# A nanobody against a LemA family protein

The target is a LemA family protein from Planctomycetia: MFALPNFGHGDSMEYLCIFLALVGLWLLGTWYYRAQQLKELSLRSTAEFGELKRQLTNRHVIVTHLADSIPGSFDPNFERQKLREVSQTAEDSLSIIDPRRPSADQIREFACRERELLILTRELVNSIKTEDELSRAHLVTSCIEGLDRANAQIGNHTSIYNTSALAYQNTKRTSFLRQRKSKEEFTIFDIED

The starting nanobody, numbered sequentially along its chain: QVQLQESGGGLVQPGGSLRLSCAASGSDFSLFDLGWYRQDPGKGRELVALINSRGGTEYAGSVKGRFTISRDNAKNTVYLEMSSLKPEDTAVYYCNALRWDGSGDLLYFWGQGTQVTVSS

Co-folded model of the target and the binder:
């Protein structure tokens, strides 16, 4: 049956309803896609920061053991005590950071403590290398080699975490308003020399 | 869980001898480096003697020639034979075991310590 002529207000209303439905589905689809992207990046960033925390804790253990392995007569007692205190302070500031929300303030506080630790550690290692008997001691060389491995792992995992954290930040900024207000935050991890 | 238990400490006169023992449980210690540390009040721990997993030994200069470290892997036990003891050797002595695991982490464990007192 032909509907000639068939262009009343009813036909315009049907096309408008179809258009609005298609726009709605498109908006829902893009919202769902963005939510999935954020979820994946959040899980990845959380896992990578957790691994970074583990590697940093391992470095703190190695540094403390190195300090314990040196004869008391080799280095001033206050320098060794300072190294232990700074290592513990850095570990304390690290331990409170939730891998789901490493905030800028927490990262800044940790970076300050860790930077001080690295300076003291470098000074100790350099002093050891100028002392023949100590630099050849198996326990000491084992710790220095372990420290070198830990430094490499921390560098690698920092790069991986920062890549994922940047991807999360960029995806969040280009998402719908509700998604951008998520409490999850992944701050770039950077320990300046 | 790995546990280390020291024994053999006590009071001894100068010039005397003691034998410290450290028994380990919860793991096979044949792959561990084992050592004795001591701590004076208000100071950090200092290495006294170390025996690596292959039997190589290392001693602090202040105890070299007077102390002997040894290990018995069948008993998971490390010993410190102390002779010609001096008042300066008075400290809490701690047993230590350490090893690098397959992931590159340092595993190390401390005992609770045993008091050695050298006085007349």
């Amino acid at each position: 049956m032909f509907a000639l002529p068939n262009f009343g207000h009813g036909d315009s209303m049907e096309y408008l309803c179809i258009f609005l439905a298609l726009v709605g589905l498109w908006l829902l689809g893009t919202w769902y896609y963005r939510a999935q992207q954020l979820k994946e990046l959040s899980l990845r960033s959380t896992a990578e920061f957790g691994e970074l925390k583990r590697q940093l804790t391992n470095r703190h253990v190695i540094v403390t053991h190195l300090a314990d392995s040196i004869p008391g007569s080799f280095d001033p007692n206050f320098e060794r005590q300072k190294l232990r205190e700074v290592s513990q302070t850095a570990e304390d500031s690290l331990s409170i950071i939730d891998p789901r929300r490493p905030s800028a303030d927490q990262i800044r506080e940790f970076a300050c403590r860790e930077r001080e630790l690295l300076i003291l550690t470098r000074e100790l290692v350099n002093s050891i290398k100028t002392e023949d008997e100590l630099s050849r001691a198996h326990l000491v060389t084992s710790c220095i080699e372990g420290l070198d491995r830990a430094n490499a792992q921390i560098g690698n995992h920092t790069s991986i975490y920062n890549t994922s954290a940047l991807a999360y930040q960029n995806t969040k900024r280009t998402s719908f308003l509700r998604q951008r207000k998520s409490k999850e935050e992944f701050t770039i991890f950077d320990i300046e020399d | 869980q790995v546990q280390l238990q020291e024994s053999g400490g006590g009071l001894v006169q100068p010039g005397g001898s003691l034998r410290l023992s450290c028994a380990a449980s919860g793991s096979d210690f044949s792959l561990f480096d084992l050592g004795w540390y001591r701590q004076d009040p208000g100071k950090g721990r200092e290495l006294v003697a170390l025996i690596n997993s292959r039997g190589g030994t290392e001693y602090a200069g202040s105890v070299k020639g007077r102390f002997t470290i040894s290990r018995d892997n069948a008993k998971n036990t490390v010993y410190l034979e102390m002779s010609s003891l001096k008042p300066e050797d008075t400290a809490v002595y701690y047993c230590n075991a350490l090893r690098w695991d397959g992931s590159g982490d340092l595993l190390y464990f401390w005992g609770q310590g045993t008091q050695v007192t050298v006085s007349s």

Every structure here is computed, and every effect comes from comparing predicted interfaces rather than from measurement.

## CDR3 and the target helices

Step 1, L50I/W100F/Y108G, is predicted to diminish binding relative to the parent sequence, meaning the best design so far. In the parent, binder L50 rests against target L139 and Y108 against target V61 and H65, while W100 lies on target I62 and G146 and hydrogen-bonds to S142. Phenylalanine cannot donate that bond and glycine has no side chain to bury. Either may matter, but the variant cannot be placed reliably, so its contacts are unknown.

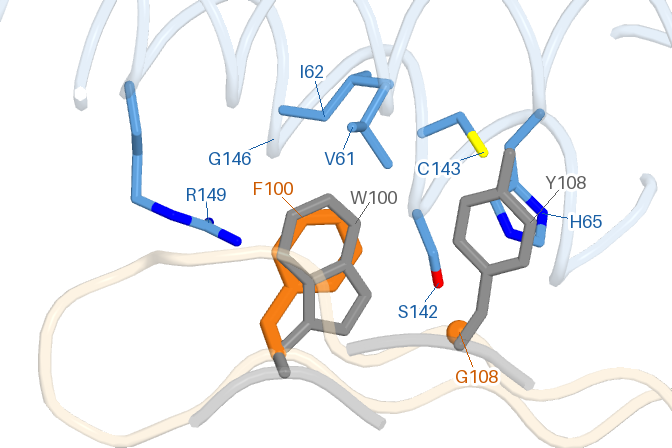
W100F and Y108G near target V61, I62, H65 and S142, with old side chains gray, new ones orange and target residues blue. These views use one predicted model apiece and draw its polar contacts as dashes; the text follows the consensus of the predictions, so the two can differ.

Step 2, D33Q/D105E/Y108F, gives a predicted loss. Binder D33 only grazes target H138, whereas D105 forms a salt bridge with target R54 and touches N58. Glutamate keeps the charge on a longer arm, and phenylalanine keeps the ring of Y108 without its hydroxyl. Even these modest changes leave the binding position uncertain.

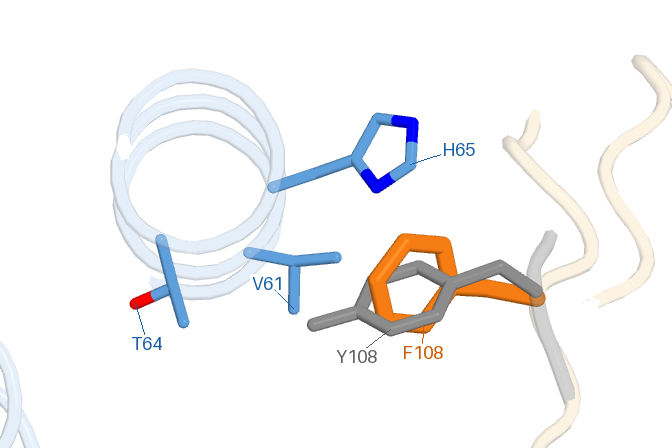
Y108F beside target V61, T64 and H65, laid onto the parent's pose.

In step 3, W100L/Y108N is predicted to weaken binding. Both aromatic rings give way to smaller side chains, which would probably cover less of target I62, V61 and H65. No dependable complex emerges to confirm this.

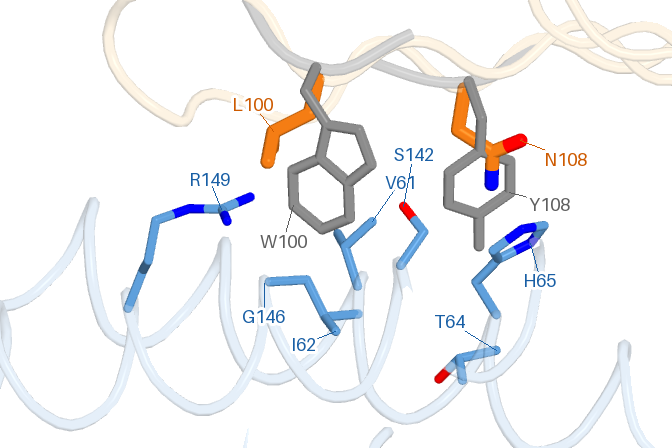
W100L and Y108N near target V61, I62, H65 and S142, laid onto the parent's pose.

Step 4, L50K/G104S/D105N, also brings a predicted loss. It puts a charge where binder L50 met the hydrophobic target L139, adds a side chain at G104, which brushes target N58, and neutralizes the partner of target R54. Burying lysine is often costly, but with no settled pose the cause stays open.

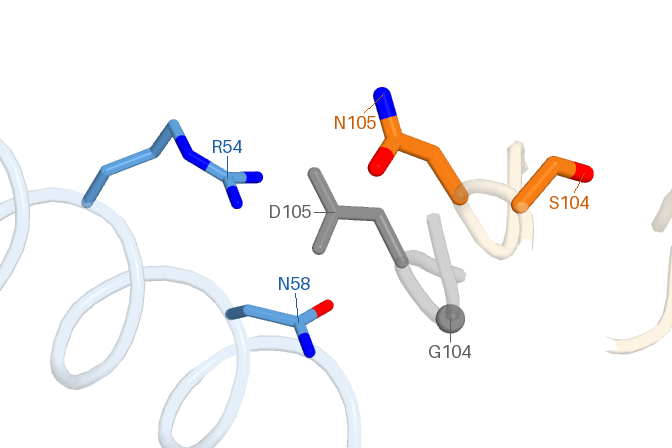
D105N and G104S by target R54 and N58, laid onto the parent's pose.

For step 5, G104V/Y108F, binding is predicted to diminish. Glycine allows backbone angles that branched valine resists, so the loop beside target N58 may be strained. The placement is unreliable, however, and the missing hydroxyl at binder 108 could also contribute.

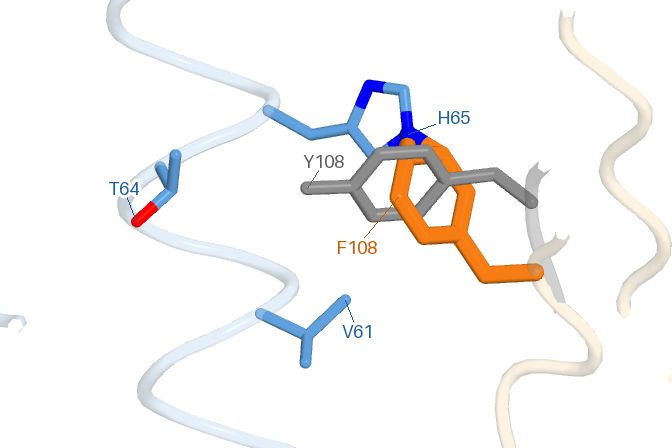
Y108F alongside target V61, T64 and H65.

Step 6, D33Y/G104S, is a predicted loss. The original residues make only glancing contact, with target H138 and N58 respectively, yet the variant has no trustworthy pose. Lightly touching positions are not necessarily free to grow.

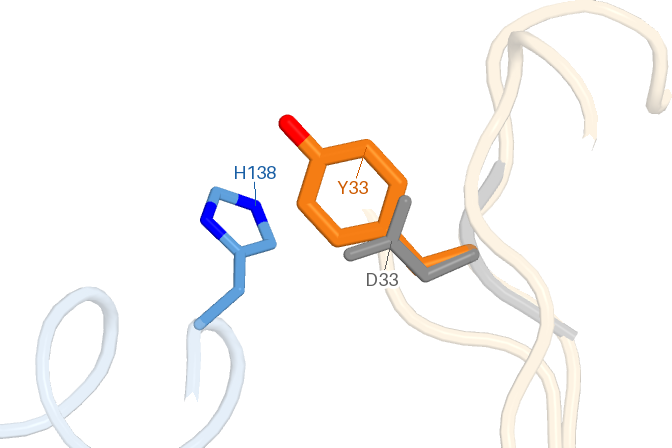
D33Y next to target H138, laid onto the parent's pose.

With L98I/L106F/Y108W, step 7 is predicted to diminish binding. All the replaced residues meet target H65, and binder L106 also lies against V61 and I62 while its backbone hydrogen-bonds to target N58. Larger rings and altered branching may crowd this patch, although the new arrangement is uncertain. The starting design remains the parent sequence.

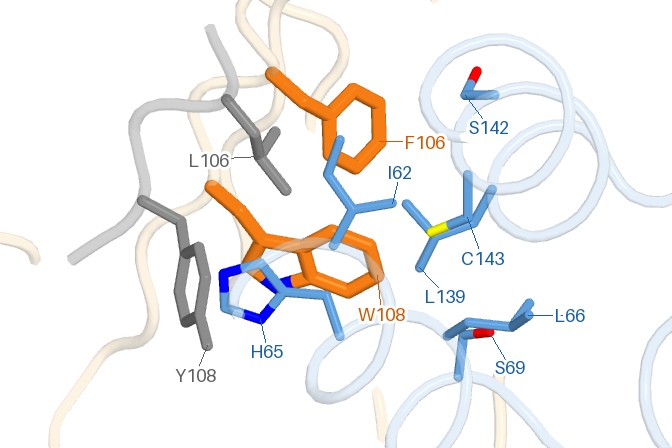
L106F and Y108W among target residues including I62, H65, S69 and L139.

## The patches around target Q55 and H138

Step 8, N52T/D105Y, is predicted to boost binding. Binder T52 sits against target H138, which asparagine only skimmed. Y105 gives up the salt bridge but lies along target R54, Q55 and N58, hydrogen-bonding to E51, R54 and Q55. Elsewhere, binder W100 settles against target S142 and the G104 backbone bonds to N58. Broader coverage plausibly outweighs the lost charge pair, though neither substitution is tested alone. Both enter the parent sequence.

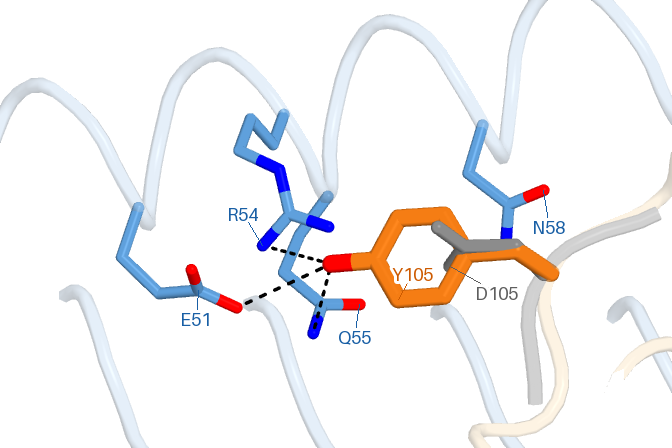
D105Y with target E51, R54, Q55 and N58.

Step 9, E58I/L98S/W100Y, produces a large predicted loss, with no credible pose. In the parent, binder E58 touches target A137 and H138 and hydrogen-bonds to the H138 backbone, which an isoleucine side chain cannot do. Serine and tyrosine also shrink binder L98, against target H65 and L139, and W100, against I62, S142, C143 and G146. Any of these changes could be responsible.

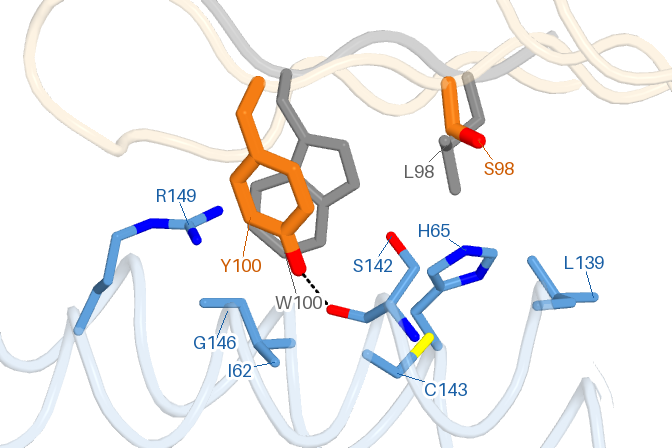
W100Y and L98S near target I62, H65, L139, S142 and G146.

## Around target H65 and D68

In step 10, D33L/N96D/Y108R is predicted to diminish binding sharply. Binder D33 now hydrogen-bonds to target H138, a role leucine cannot fill. N96D adds a negative charge at the edge of target H65, and arginine replaces a tyrosine that covers V61 and H65 and bonds to D68. The variant has no reliable placement, so the loss cannot be assigned to one substitution.

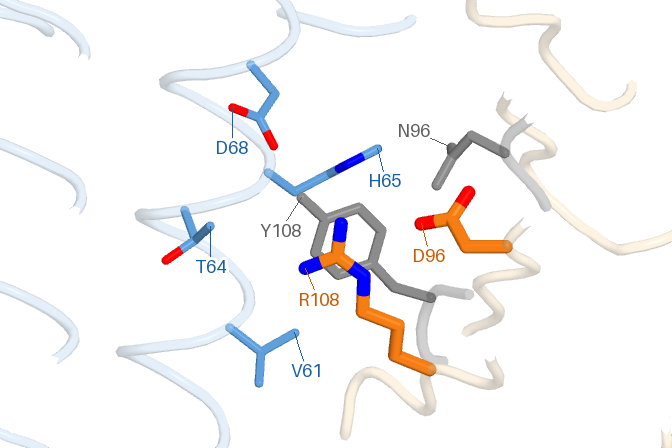
Y108R and N96D by target V61, T64, H65 and D68.

Step 11, R54K/N96Y, yields a predicted gain. Binder 54 has no steady target contact as either arginine or lysine. Y96 presses against target H65 and hydrogen-bonds to it, where asparagine hardly reached. That is the likelier source of the gain, although it is not isolated. Some framework contacts disappear: binder Y37 with target D68, R45 with R84, and E46 with the G72 backbone. Both substitutions are carried forward.

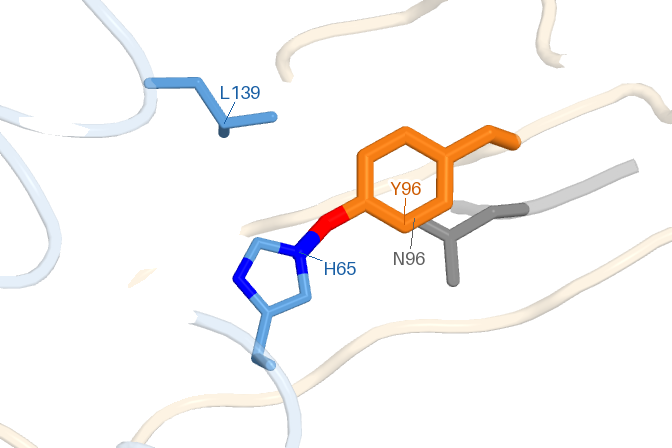
N96Y beside target H65 and L139.

## CDR2 and CDR3 along the target surface

A large predicted loss follows in step 12, E58Q/Y108F. Glutamine could still hydrogen-bond to the target H138 backbone, but lacks the charge of binder E58. Phenylalanine could still cover target V61 and H65, though every variant containing it has lost ground. Without a dependable pose, the contacts do not explain the size of the drop.

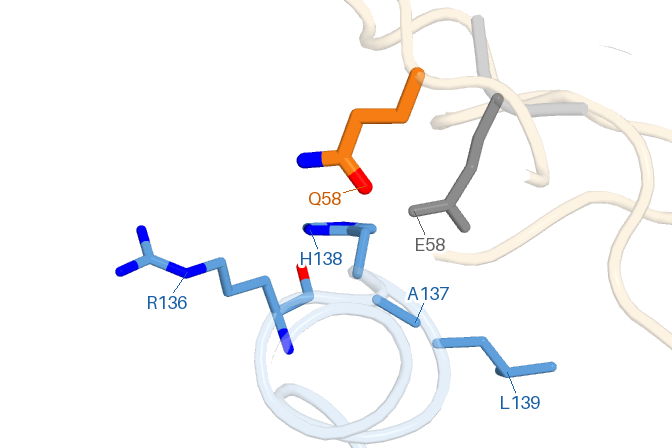
E58Q near target R136, A137, H138 and L139.

Step 13 applies W100L/Y108N to the current parent sequence and is predicted to diminish binding greatly. The placement is again uncertain. Leucine probably cannot match the spread of tryptophan over target I62, S142, C143 and G146, and asparagine offers V61 and H65 little surface. The intervening gains do not rescue this pair.

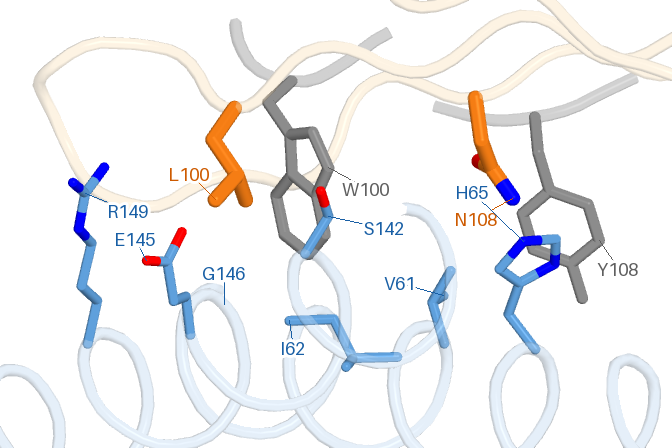
W100L and Y108N near target V61, I62, H65, S142 and G146.

For step 14, E58V/G104R, the predicted loss is large and the pose unresolved. Valine removes the side-chain bond to the target H138 backbone. Arginine adds bulk where the binder G104 backbone bonds to target N58, and may distort the loop there.

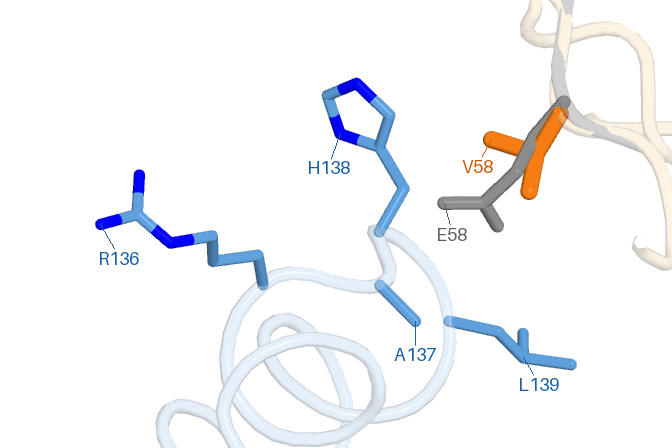
E58V by target R136, A137, H138 and L139, laid onto the parent's pose.

Step 15, L50I/G104K, is predicted to weaken binding substantially. Isoleucine branches closer to the backbone than binder L50 and may fit target H138 and L139 less well. Lysine is another replacement for G104, and each one tried belongs to a variant that cannot be placed reliably. This suggests a need for glycine, though other substitutions always accompany the change.

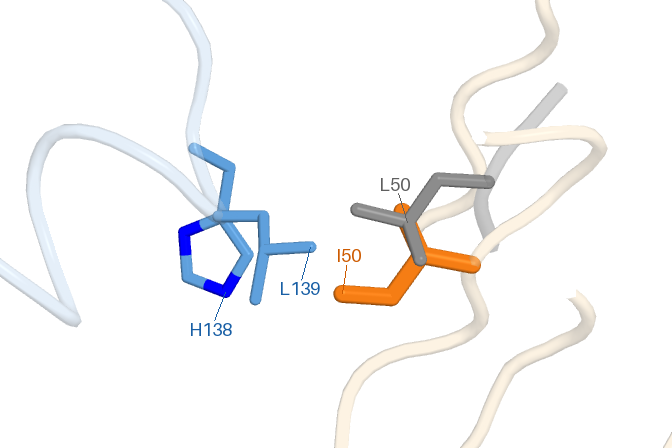
L50I next to target H138 and L139.

Step 16, R99L/Y105M/Y108R, is predicted to boost binding greatly. Binder 99 makes no steady target contact before or after. M105 loses the hydrogen bonds to target E51 and Q55 but still lies along R54, Q55 and N58, suggesting that coverage matters more here than polar bonding. R108 keeps contact with target V61 and H65 through its long side chain and adds a salt bridge to D68, which binder Y37 also touches again.

The salt bridge is an attractive explanation, but the substitutions share the credit. Y108R also appeared in the loss at step 10, so its companions or the surrounding sequence evidently matter. The whole set is kept.

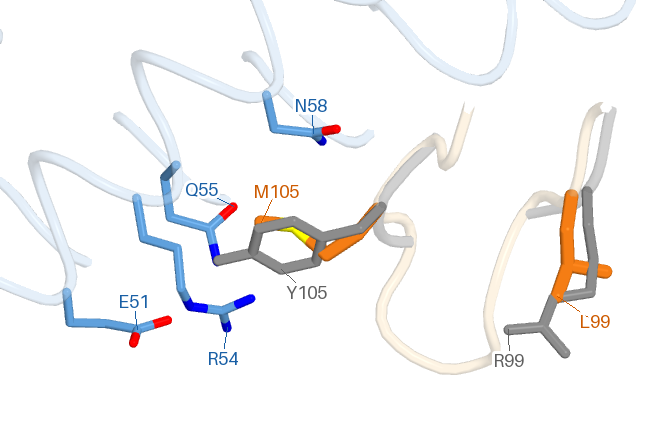
Y105M and R99L, shown with target E51, R54, Q55 and N58.

## The whole interface

The best design comes from step 16 and carries N52T/R54K/N96Y/R99L/D105M/Y108R. It shows a large predicted gain over the start, with a confidently modelled interface.

Its sequence is: QVQLQESGGGLVQPGGSLRLSCAASGSDFSLFDLGWYRQDPGKGRELVALITSKGGTEYAGSVKGRFTISRDNAKNTVYLEMSSLKPEDTAVYYCYALLWDGSGMLLRFWGQGTQVTVSS

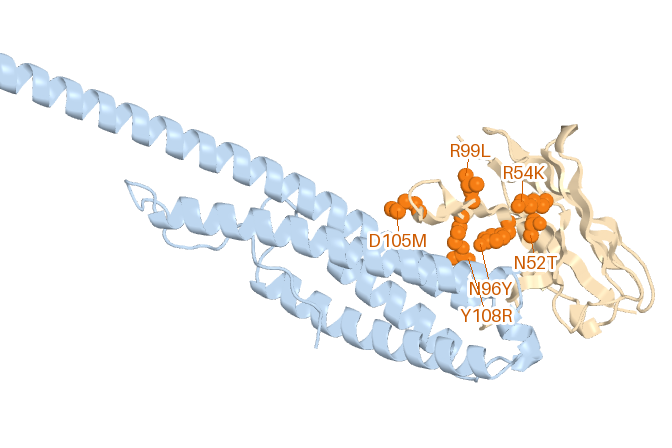
The final complex, with the target pale blue, the binder pale orange and side chains that differ from the start as orange spheres.

The predictions favor a CDR3 that covers the target helix from R54 to D68. Around target H65, they favor leucines at binder 98 and 106, a hydrogen-bonding tyrosine at 96, and an arginine at 108 that reaches target D68. Binder 105 suits a large, uncharged side chain along target R54, Q55 and N58. Tryptophan at 100 spans target I62, C143 and G146, while the backbones of G104 and L106 bond to target N58.

Around target A137 to L139, the favored binder residues are leucines at 47 and 50, threonine at 52, and glutamate at 58 for its bond to the H138 backbone. In the framework, binder Y37 meets target D68 and E46 pairs with target R80.

The predictions argue against shrinking binder W100, giving G104 a side chain, replacing D33 or E58, reshaping the leucines at 50, 98 and 106, or putting a small residue or another aromatic at 108. Because substitutions always came in groups, these warnings apply most firmly to the combinations tried.